Student: The target is prophage Lp2 protein 12 from Lentilactobacillus, with this sequence: MSEPVDSIIVKYQAPDGYKLVHDTDYQDFLTWKNRISIEEWTLKEFSWNVWHQRGVTRAKNFLYSHRNDLDIANGGFIDYEHTHNGWRIPSEQIQNYISKIRAREM

The starting binder is a nanobody: QVQLVESGGGLVQAGGSLRLSCAASGLTVSRYNMGWFRQAPGKEREFVAAISSIGRTFYADSVKGRFTISRDNSKNTQYLQMNSLKPEDTAVYYCAAALVGPARREENYDYWGQGTQVTVSS

A model of the two together, with the target as the first chain:
């Protein structure tokens, strides 16, 4: 998250560092922001929202390969012990985590 | 800009107590693992305690039962209550923040304070 601001709501005149956008683009942005701000994702939502994949293999592999970081037992935010009723993936925190590890790979 | 500022260190007699504070700005303590590490002269920095974003606490074996980590989200501050202090607790204590675990591994912590000296005399 290189641009961590919730400052994208602008008026008629853009301040320094911001740009005016067309209303339909702004409405599209609000729609997208609302979707990604759903508090918790299922595994399918995680797979779709991050990789645009209908299957969950990549998402599941990601969760298990990063278990040391993400498991609540170690200081993470995902419960690995009670997944048979479905995964519960905090959407804001997982997105922040993914942004962090992608920045490290570059 | 993330900033972590420790306070509450000082000189204390063995058996005494101190409370360390870590005030955060540029991040919300309730969304991070907030930890304490310490480094005594000539030794490697070691884990002391942490509180996760969901409130789970972690302690080094050497401090369990004597130290208590907590946070006050309204003040955006975490605390380390240190009771029954021993000379071997003498160290510089660092506040740190990480997005995720493992809470005990210092390499997972992205943000660090400057440290506060705790000296426990006999």
């Amino acid at each position: 998250m290189s641009e961590p601001v919730d400052s994208i709501i602008v008026k008629y005149q853009a301040p320094d560092g911001y740009k005016l956008v067309h209303d339909t683009d702004y409405q599209d942005f609000l729609t997208w922001k609302n979707r990604i701000s759903i508090e918790e994702w299922t595994l399918k939502e995680f797979s779709w929202n991050v990789w645009h994949q209908r299957g969950v293999t990549r998402a599941k592999n990601f969760l298990y390969s990063h278990r040391n970081d993400l498991d609540i037992a170690n200081g993470g935010f995902i419960d690995y012990e009670h997944t048979h009723n479905g995964w519960r993936i905090p959407s804001e925190q997982i997105q922040n985590y993914i942004s962090k590890i992608r920045a490290r790979e570059m | 800009q993330v900033q972590l500022v420790e306070s509450g260190g000082g000189l204390v007699q063995a058996g005494g107590s101190l409370r360390l504070s870590c005030a955060a700005s540029g991040l919300t303590v309730s969304r991070y693992n907030m930890g304490w590490f310490r480094q005594a002269p000539g030794k490697e920095r070691e884990f002391v305690a942490a509180i996760s974003s969901i409130g789970r606490t972690f302690y080094a074996d050497s401090v369990k039962g004597r130290f208590t980590i907590s946070r006050d989200n309204s003040k955006n501050t975490q605390y380390l209550q240190m009771n029954s202090l021993k000379p071997e607790d003498t160290a510089v204590y660092y506040c740190a923040a990480a997005l995720v675990g493992p809470a005990r591994r210092e390499e997972n912590y992205d943000y660090w304070g400057q440290g506060t000296q705790v000296t426990v005399s006999s």

Which part of the target does it face?

Tutor: The site includes a helical stretch from Asn68 to Asn74, the adjoining loop of Gly75, Gly76 and Phe77, and a helical surface running from Glu92 to Arg104. All the structures here are computer models, and every effect on binding is predicted from them, not measured. Residues are numbered sequentially along each chain, without an antibody scheme.

Student: What does S52D do in the binder's CDR2?

Tutor: It scores below the starting design. Binder Ser52 rests against target Gly75, whereas the mutant cannot be placed reliably on the target. A larger, charged side chain probably fits poorly so close to the loop's backbone.

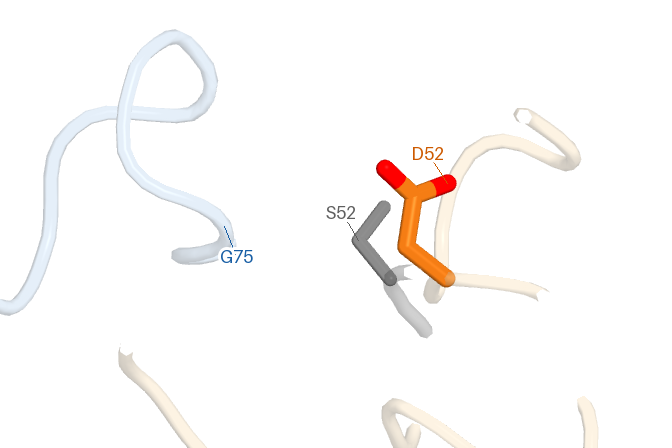
S52D beside target Gly75, with the old side chain in gray, the new one in orange and the target in blue. Here and below, any dashes link polar atoms that lie close in one sampled model; the text counts only contacts that most of the models share.

Student: And N33L/L99K, in CDR1 and CDR3?

Tutor: That mutant is a poorer predicted binder, so the starting design stays. Binder Asn33 normally hydrogen-bonds to the backbone of target Gly75, and Leu99 lies against target Asn96 and Tyr97. No dependable binding mode emerges for the mutant. Removing the amide or charging a nonpolar contact could each be responsible.

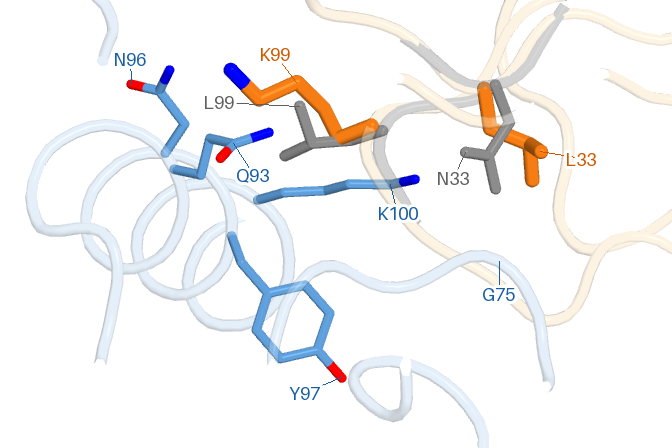
N33L/L99K laid onto the earlier design's pose, with target Gly75, Asn96, Tyr97 and Lys100.

Student: How about V100T, in CDR3?

Tutor: Predicted affinity is higher, and this becomes the running best. Threonine keeps valine's contacts with target Asp69, Phe77 and Tyr97 and adds a hydrogen bond to the Asp69 backbone. The likely benefit is a hydroxyl supplied in nearly the same branched shape. Elsewhere, the binder's Arg31 backbone bonds to target Gln93, Leu99 shifts from target Tyr97 to Lys100, and Asn33 loses its packing against target Gly75 while keeping the hydrogen bond.

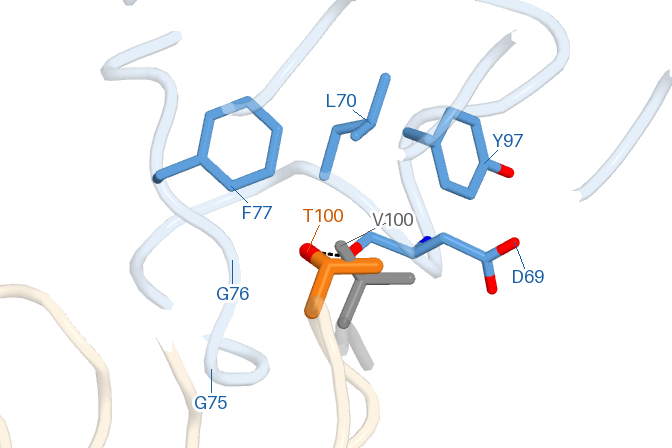
V100T among target Asp69, Phe77 and Tyr97.

Student: What happens with P102L, further along that loop?

Tutor: It is expected to be a much weaker binder than the running best. Binder Pro102 touches target Asp69, and with leucine the modelled complex becomes uncertain. Proline restricts the backbone, so it may hold CDR3 in a shape that suits the site.

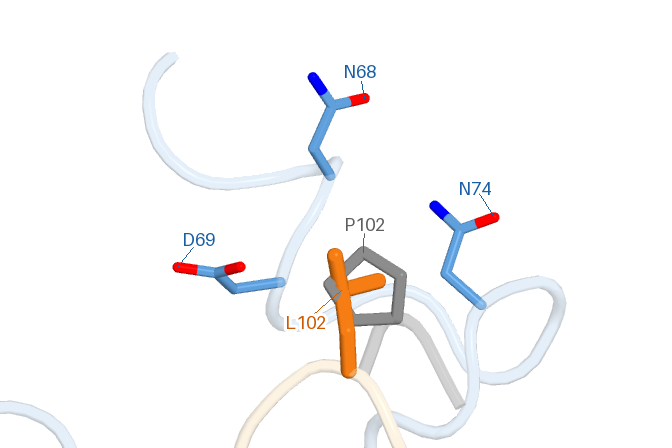
P102L near target Asn68, Asp69 and Asn74.

Student: What about R31N/T100Y?

Tutor: This pair scores far below the running best. It removes binder Arg31, which forms a salt bridge with target Glu92, along with Thr100 and its bond to the target Asp69 backbone. The mutant has no trustworthy placement. Lost charge pairing and crowding by tyrosine are both plausible causes, but they cannot be separated.

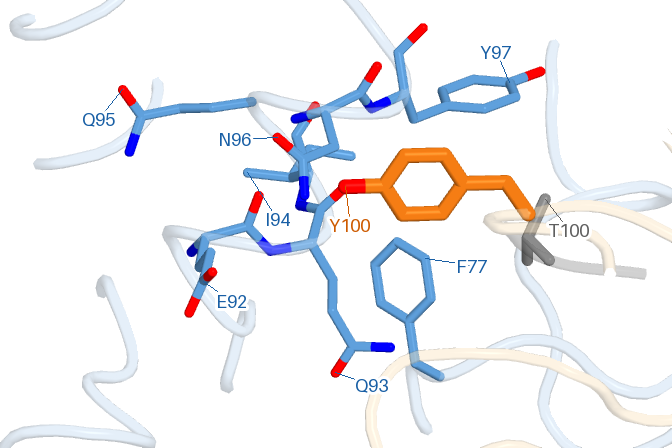
T100Y laid onto the earlier design's pose, with target Phe77, Gln93 and Tyr97.

Student: How does I54V/R105Q fare?

Tutor: It is a better predicted binder, and both substitutions are carried forward. In CDR2, Val54 sits against target Ile72 and Phe77, as isoleucine does. In CDR3, Arg105 only grazes target Asn68, and glutamine finds no lasting partner. Binder Pro102 gains contact with Asn68, while backbone hydrogen bonds from Arg31 to target Gln93 and from Gly101 to target Gly75 drop out. These contacts do not explain the gain, and neither substitution can take the credit alone.

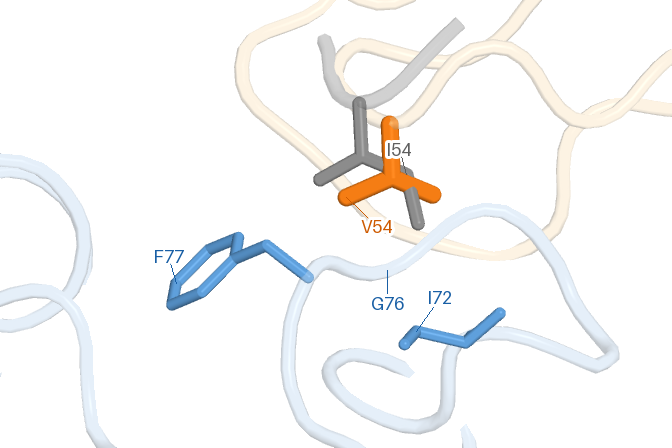
I54V beside target Ile72, Gly76 and Phe77.

Student: What does N33H do?

Tutor: It is predicted to be very damaging. Binder Asn33 bonds to the backbone of target Gly75, and with histidine no convincing complex forms. Histidine can make hydrogen bonds too, but its ring may be too bulky or wrongly angled here.

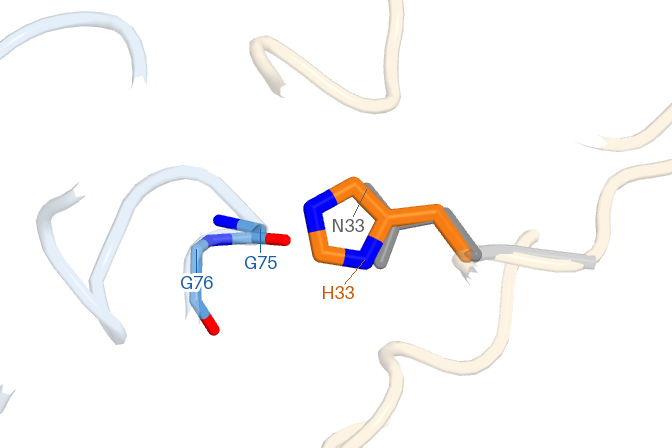
N33H laid onto the earlier design's pose, beside target Gly75 and Gly76.

Student: And P102R?

Tutor: Predicted affinity is much lower. Arginine still touches target Asn68, and the binder's Asn108 backbone gains a bond to target Lys100. However, binder Thr100 and Gly101 lose their hydrogen bonds to target Asp69, and Leu99 parts from Lys100. Together with the leucine result, this suggests that proline positions its neighbours.

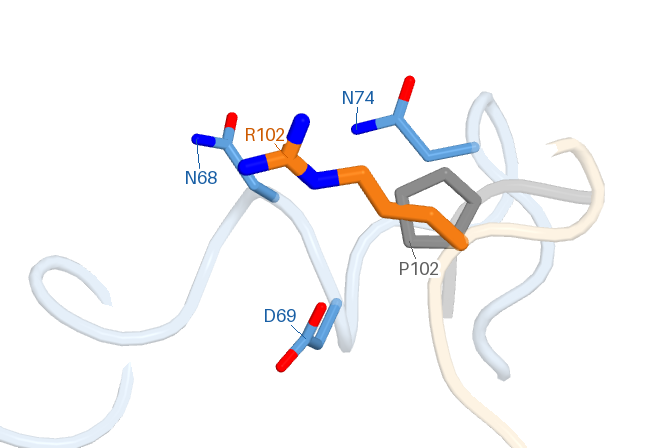
P102R with target Asn68, Asp69 and Asn74.

Student: How does T100S compare?

Tutor: It scores below the running best. Serine keeps the bond to the target Asp69 backbone and the contact with Phe77, but no longer nestles against Asp69 or Tyr97. Binder Arg31 regains its bond to target Gln93 and Asn33 its packing against target Gly75, without making up the difference. Threonine's methyl group apparently fills useful space.

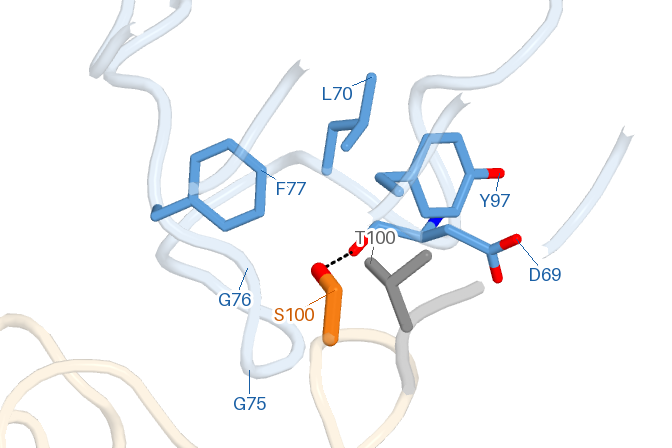
T100S among target Asp69, Phe77 and Tyr97.

Student: And going back to valine, with T100V?

Tutor: The reversal is expected to be a weaker binder, so Thr100 stays. Valine contacts target Leu70, Phe77 and Tyr97, but its side chain cannot hydrogen-bond to the Asp69 backbone. Serine offers the hydroxyl and valine the branched shape, and this position seems to need both.

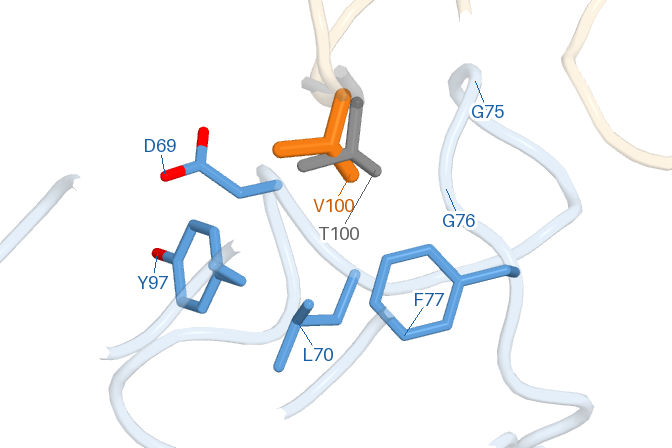
T100V with target Asp69, Leu70, Phe77 and Tyr97.

Student: What about V54S, in CDR2?

Tutor: That is a far poorer predicted binder. Val54 covers target Ile72 and Phe77, while the serine mutant's position on the target is unresolved. A hydroxyl probably suits this hydrophobic patch badly, since burying it sheds water without supplying another partner.

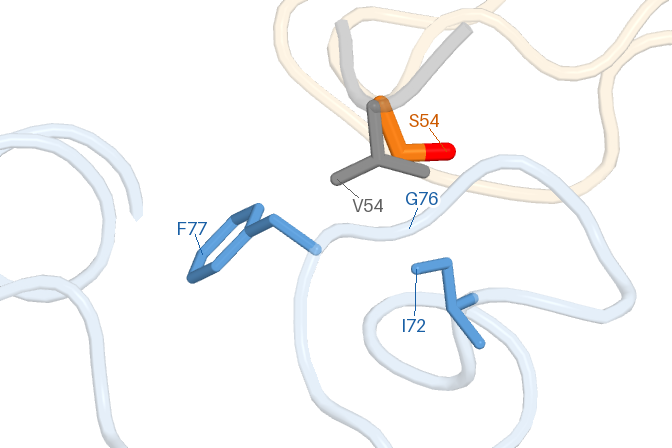
V54S next to target Ile72, Gly76 and Phe77.

Student: What comes of N108K, in CDR3?

Tutor: It is predicted to be advantageous and joins the running best. Asn108 merely brushes target Lys100, whereas lysine forms a salt bridge with target Asp69. Binder Gly101 also recovers its backbone bond to target Gly75, and Pro102 its contact with Asp69. The lysine lies near the target's positive Arg104, but the gains appear to outweigh any repulsion.

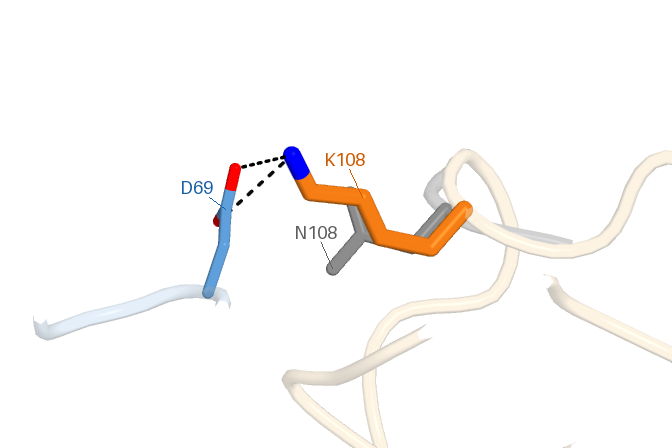
N108K and target Asp69.

Student: What is the effect of N33F/S53W?

Tutor: The mutant scores far below the running best. Binder Asn33 hydrogen-bonds to the target Gly75 backbone and Ser53 to target Gln93. With large aromatic rings in their place, no reliable arrangement is found. Crowding and lost hydrogen bonds are likely reasons, though either substitution could dominate.

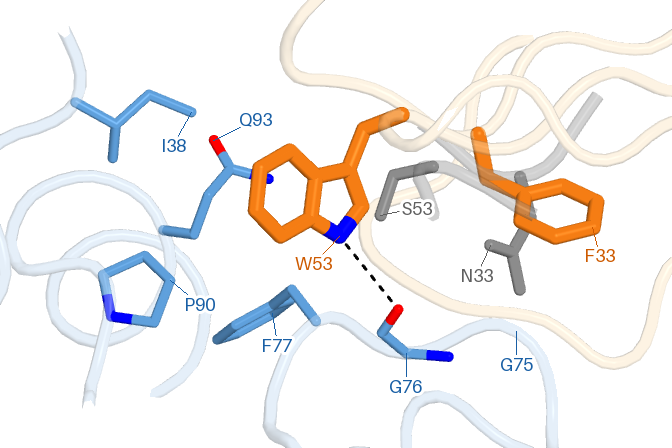
N33F/S53W with target Ile38, Gly75, Phe77 and Gln93.

Student: And V54A?

Tutor: Predicted affinity is about unchanged, and the running best keeps valine. Alanine still touches target Ile72 but no longer reaches Phe77. Since the similarly small serine fares so badly, nonpolar character seems to matter more here than size.

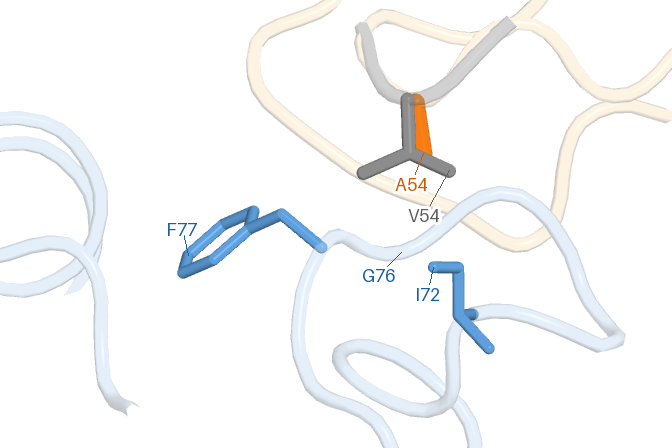
V54A beside target Ile72, Gly76 and Phe77.

Student: How about S53N/K108R?

Tutor: It is expected to be a much weaker binder. Binder residue 53 trades its bond to target Gln93 for one to the Gly75 backbone and a contact with Phe77, while Arg108 preserves the salt bridge to target Asp69. Meanwhile, binder Ser52 loses its contact with Gly75, Gly101 its bond to Gly75, and Pro102 its contact with Asp69. The new side chains may displace their neighbours, but which is responsible is unclear.

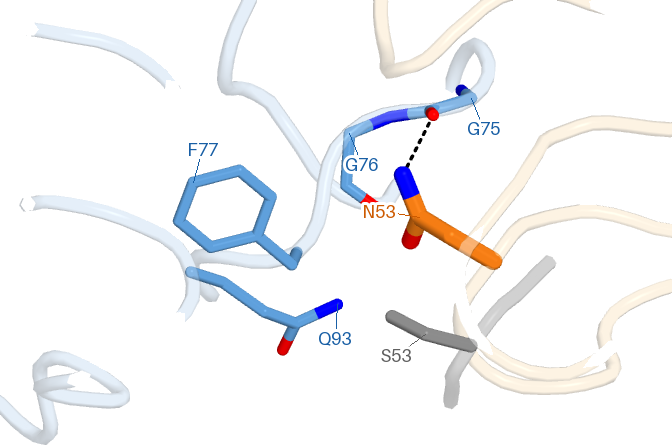
S53N with target Gly75, Phe77 and Gln93.

Student: What does G101N do?

Tutor: Predicted affinity is far lower. Binder Gly101 makes backbone-to-backbone hydrogen bonds with target Asp69 and Gly75, and the mutant has no well-defined docking position. Such a close approach probably leaves no room for a side chain, or needs backbone angles that favor glycine.

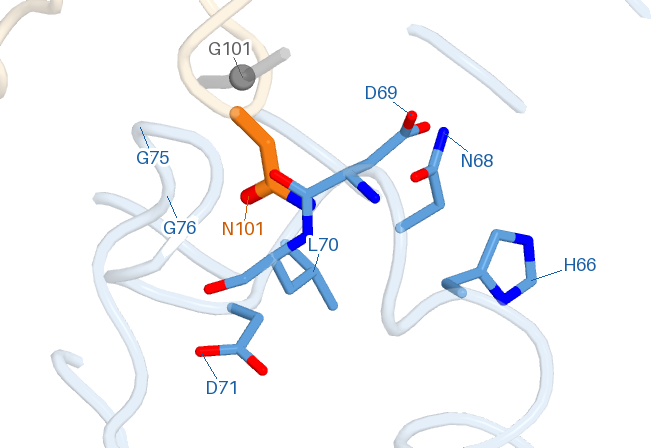
G101N laid onto the earlier design's pose, with target Asn68, Asp69 and Gly75.

Student: And D110W?

Tutor: It is predicted to be highly damaging. Binder Asp110, in CDR3, forms a salt bridge with target Lys100, whereas tryptophan only leans against that lysine. Binder Lys108 is no longer close to target Arg104, but any relief seems too small to replace the lost charge pair.

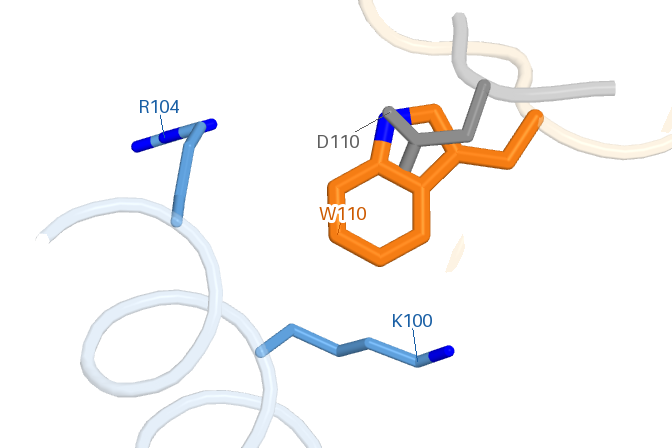
D110W near target Lys100 and Arg104.

Student: Which design is best overall?

Tutor: The one carrying I54V/V100T/R105Q/N108K. It is a far better predicted binder than the start, and its interface is modelled with confidence. Its sequence is: QVQLVESGGGLVQAGGSLRLSCAASGLTVSRYNMGWFRQAPGKEREFVAAISSVGRTFYADSVKGRFTISRDNSKNTQYLQMNSLKPEDTAVYYCAAALTGPARQEEKYDYWGQGTQVTVSS

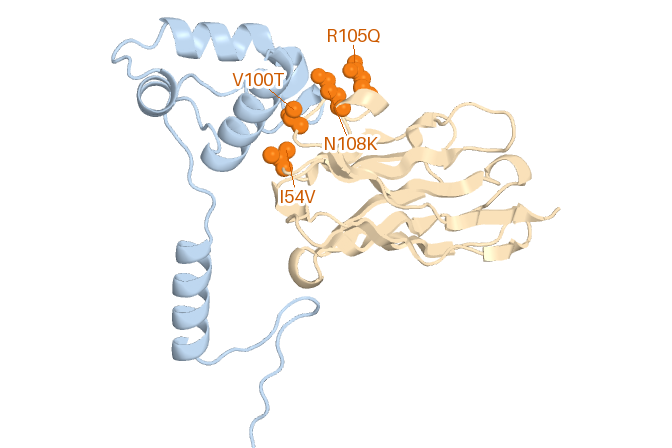
The final complex, with the target in pale blue, the binder in pale orange and the side chains that differ from the start as orange spheres.

Student: So what does this target want from a binder?

Tutor: The predictions favor a CDR3 that fits closely against the target's backbone. That means threonine at binder position 100 for its hydroxyl and methyl, glycine at 101 and proline at 102, with the Ala103 backbone bonding to target Asn74. Around this core they favor complementary charges: Lys108 for target Asp69 and Asp110 for target Lys100. Position 54 suits a nonpolar side chain facing target Ile72 and Phe77, and even alanine is tolerated.

Small, neutral polar residues are favored at binder positions 33 and 52 beside target Gly75, and probably at 53 beside Gln93. Binder Arg31 pairs with target Glu92, Leu99 meets target Asn96 and Lys100, and Phe58 covers target Ala73 to Gly75, though no mutant isolates their contributions. The predictions argue against adding bulk near the target's glycine loop, putting a polar group on its hydrophobic patch, replacing the glycine or proline in the CDR3 core, or trading the Lys100 salt bridge for an aromatic contact.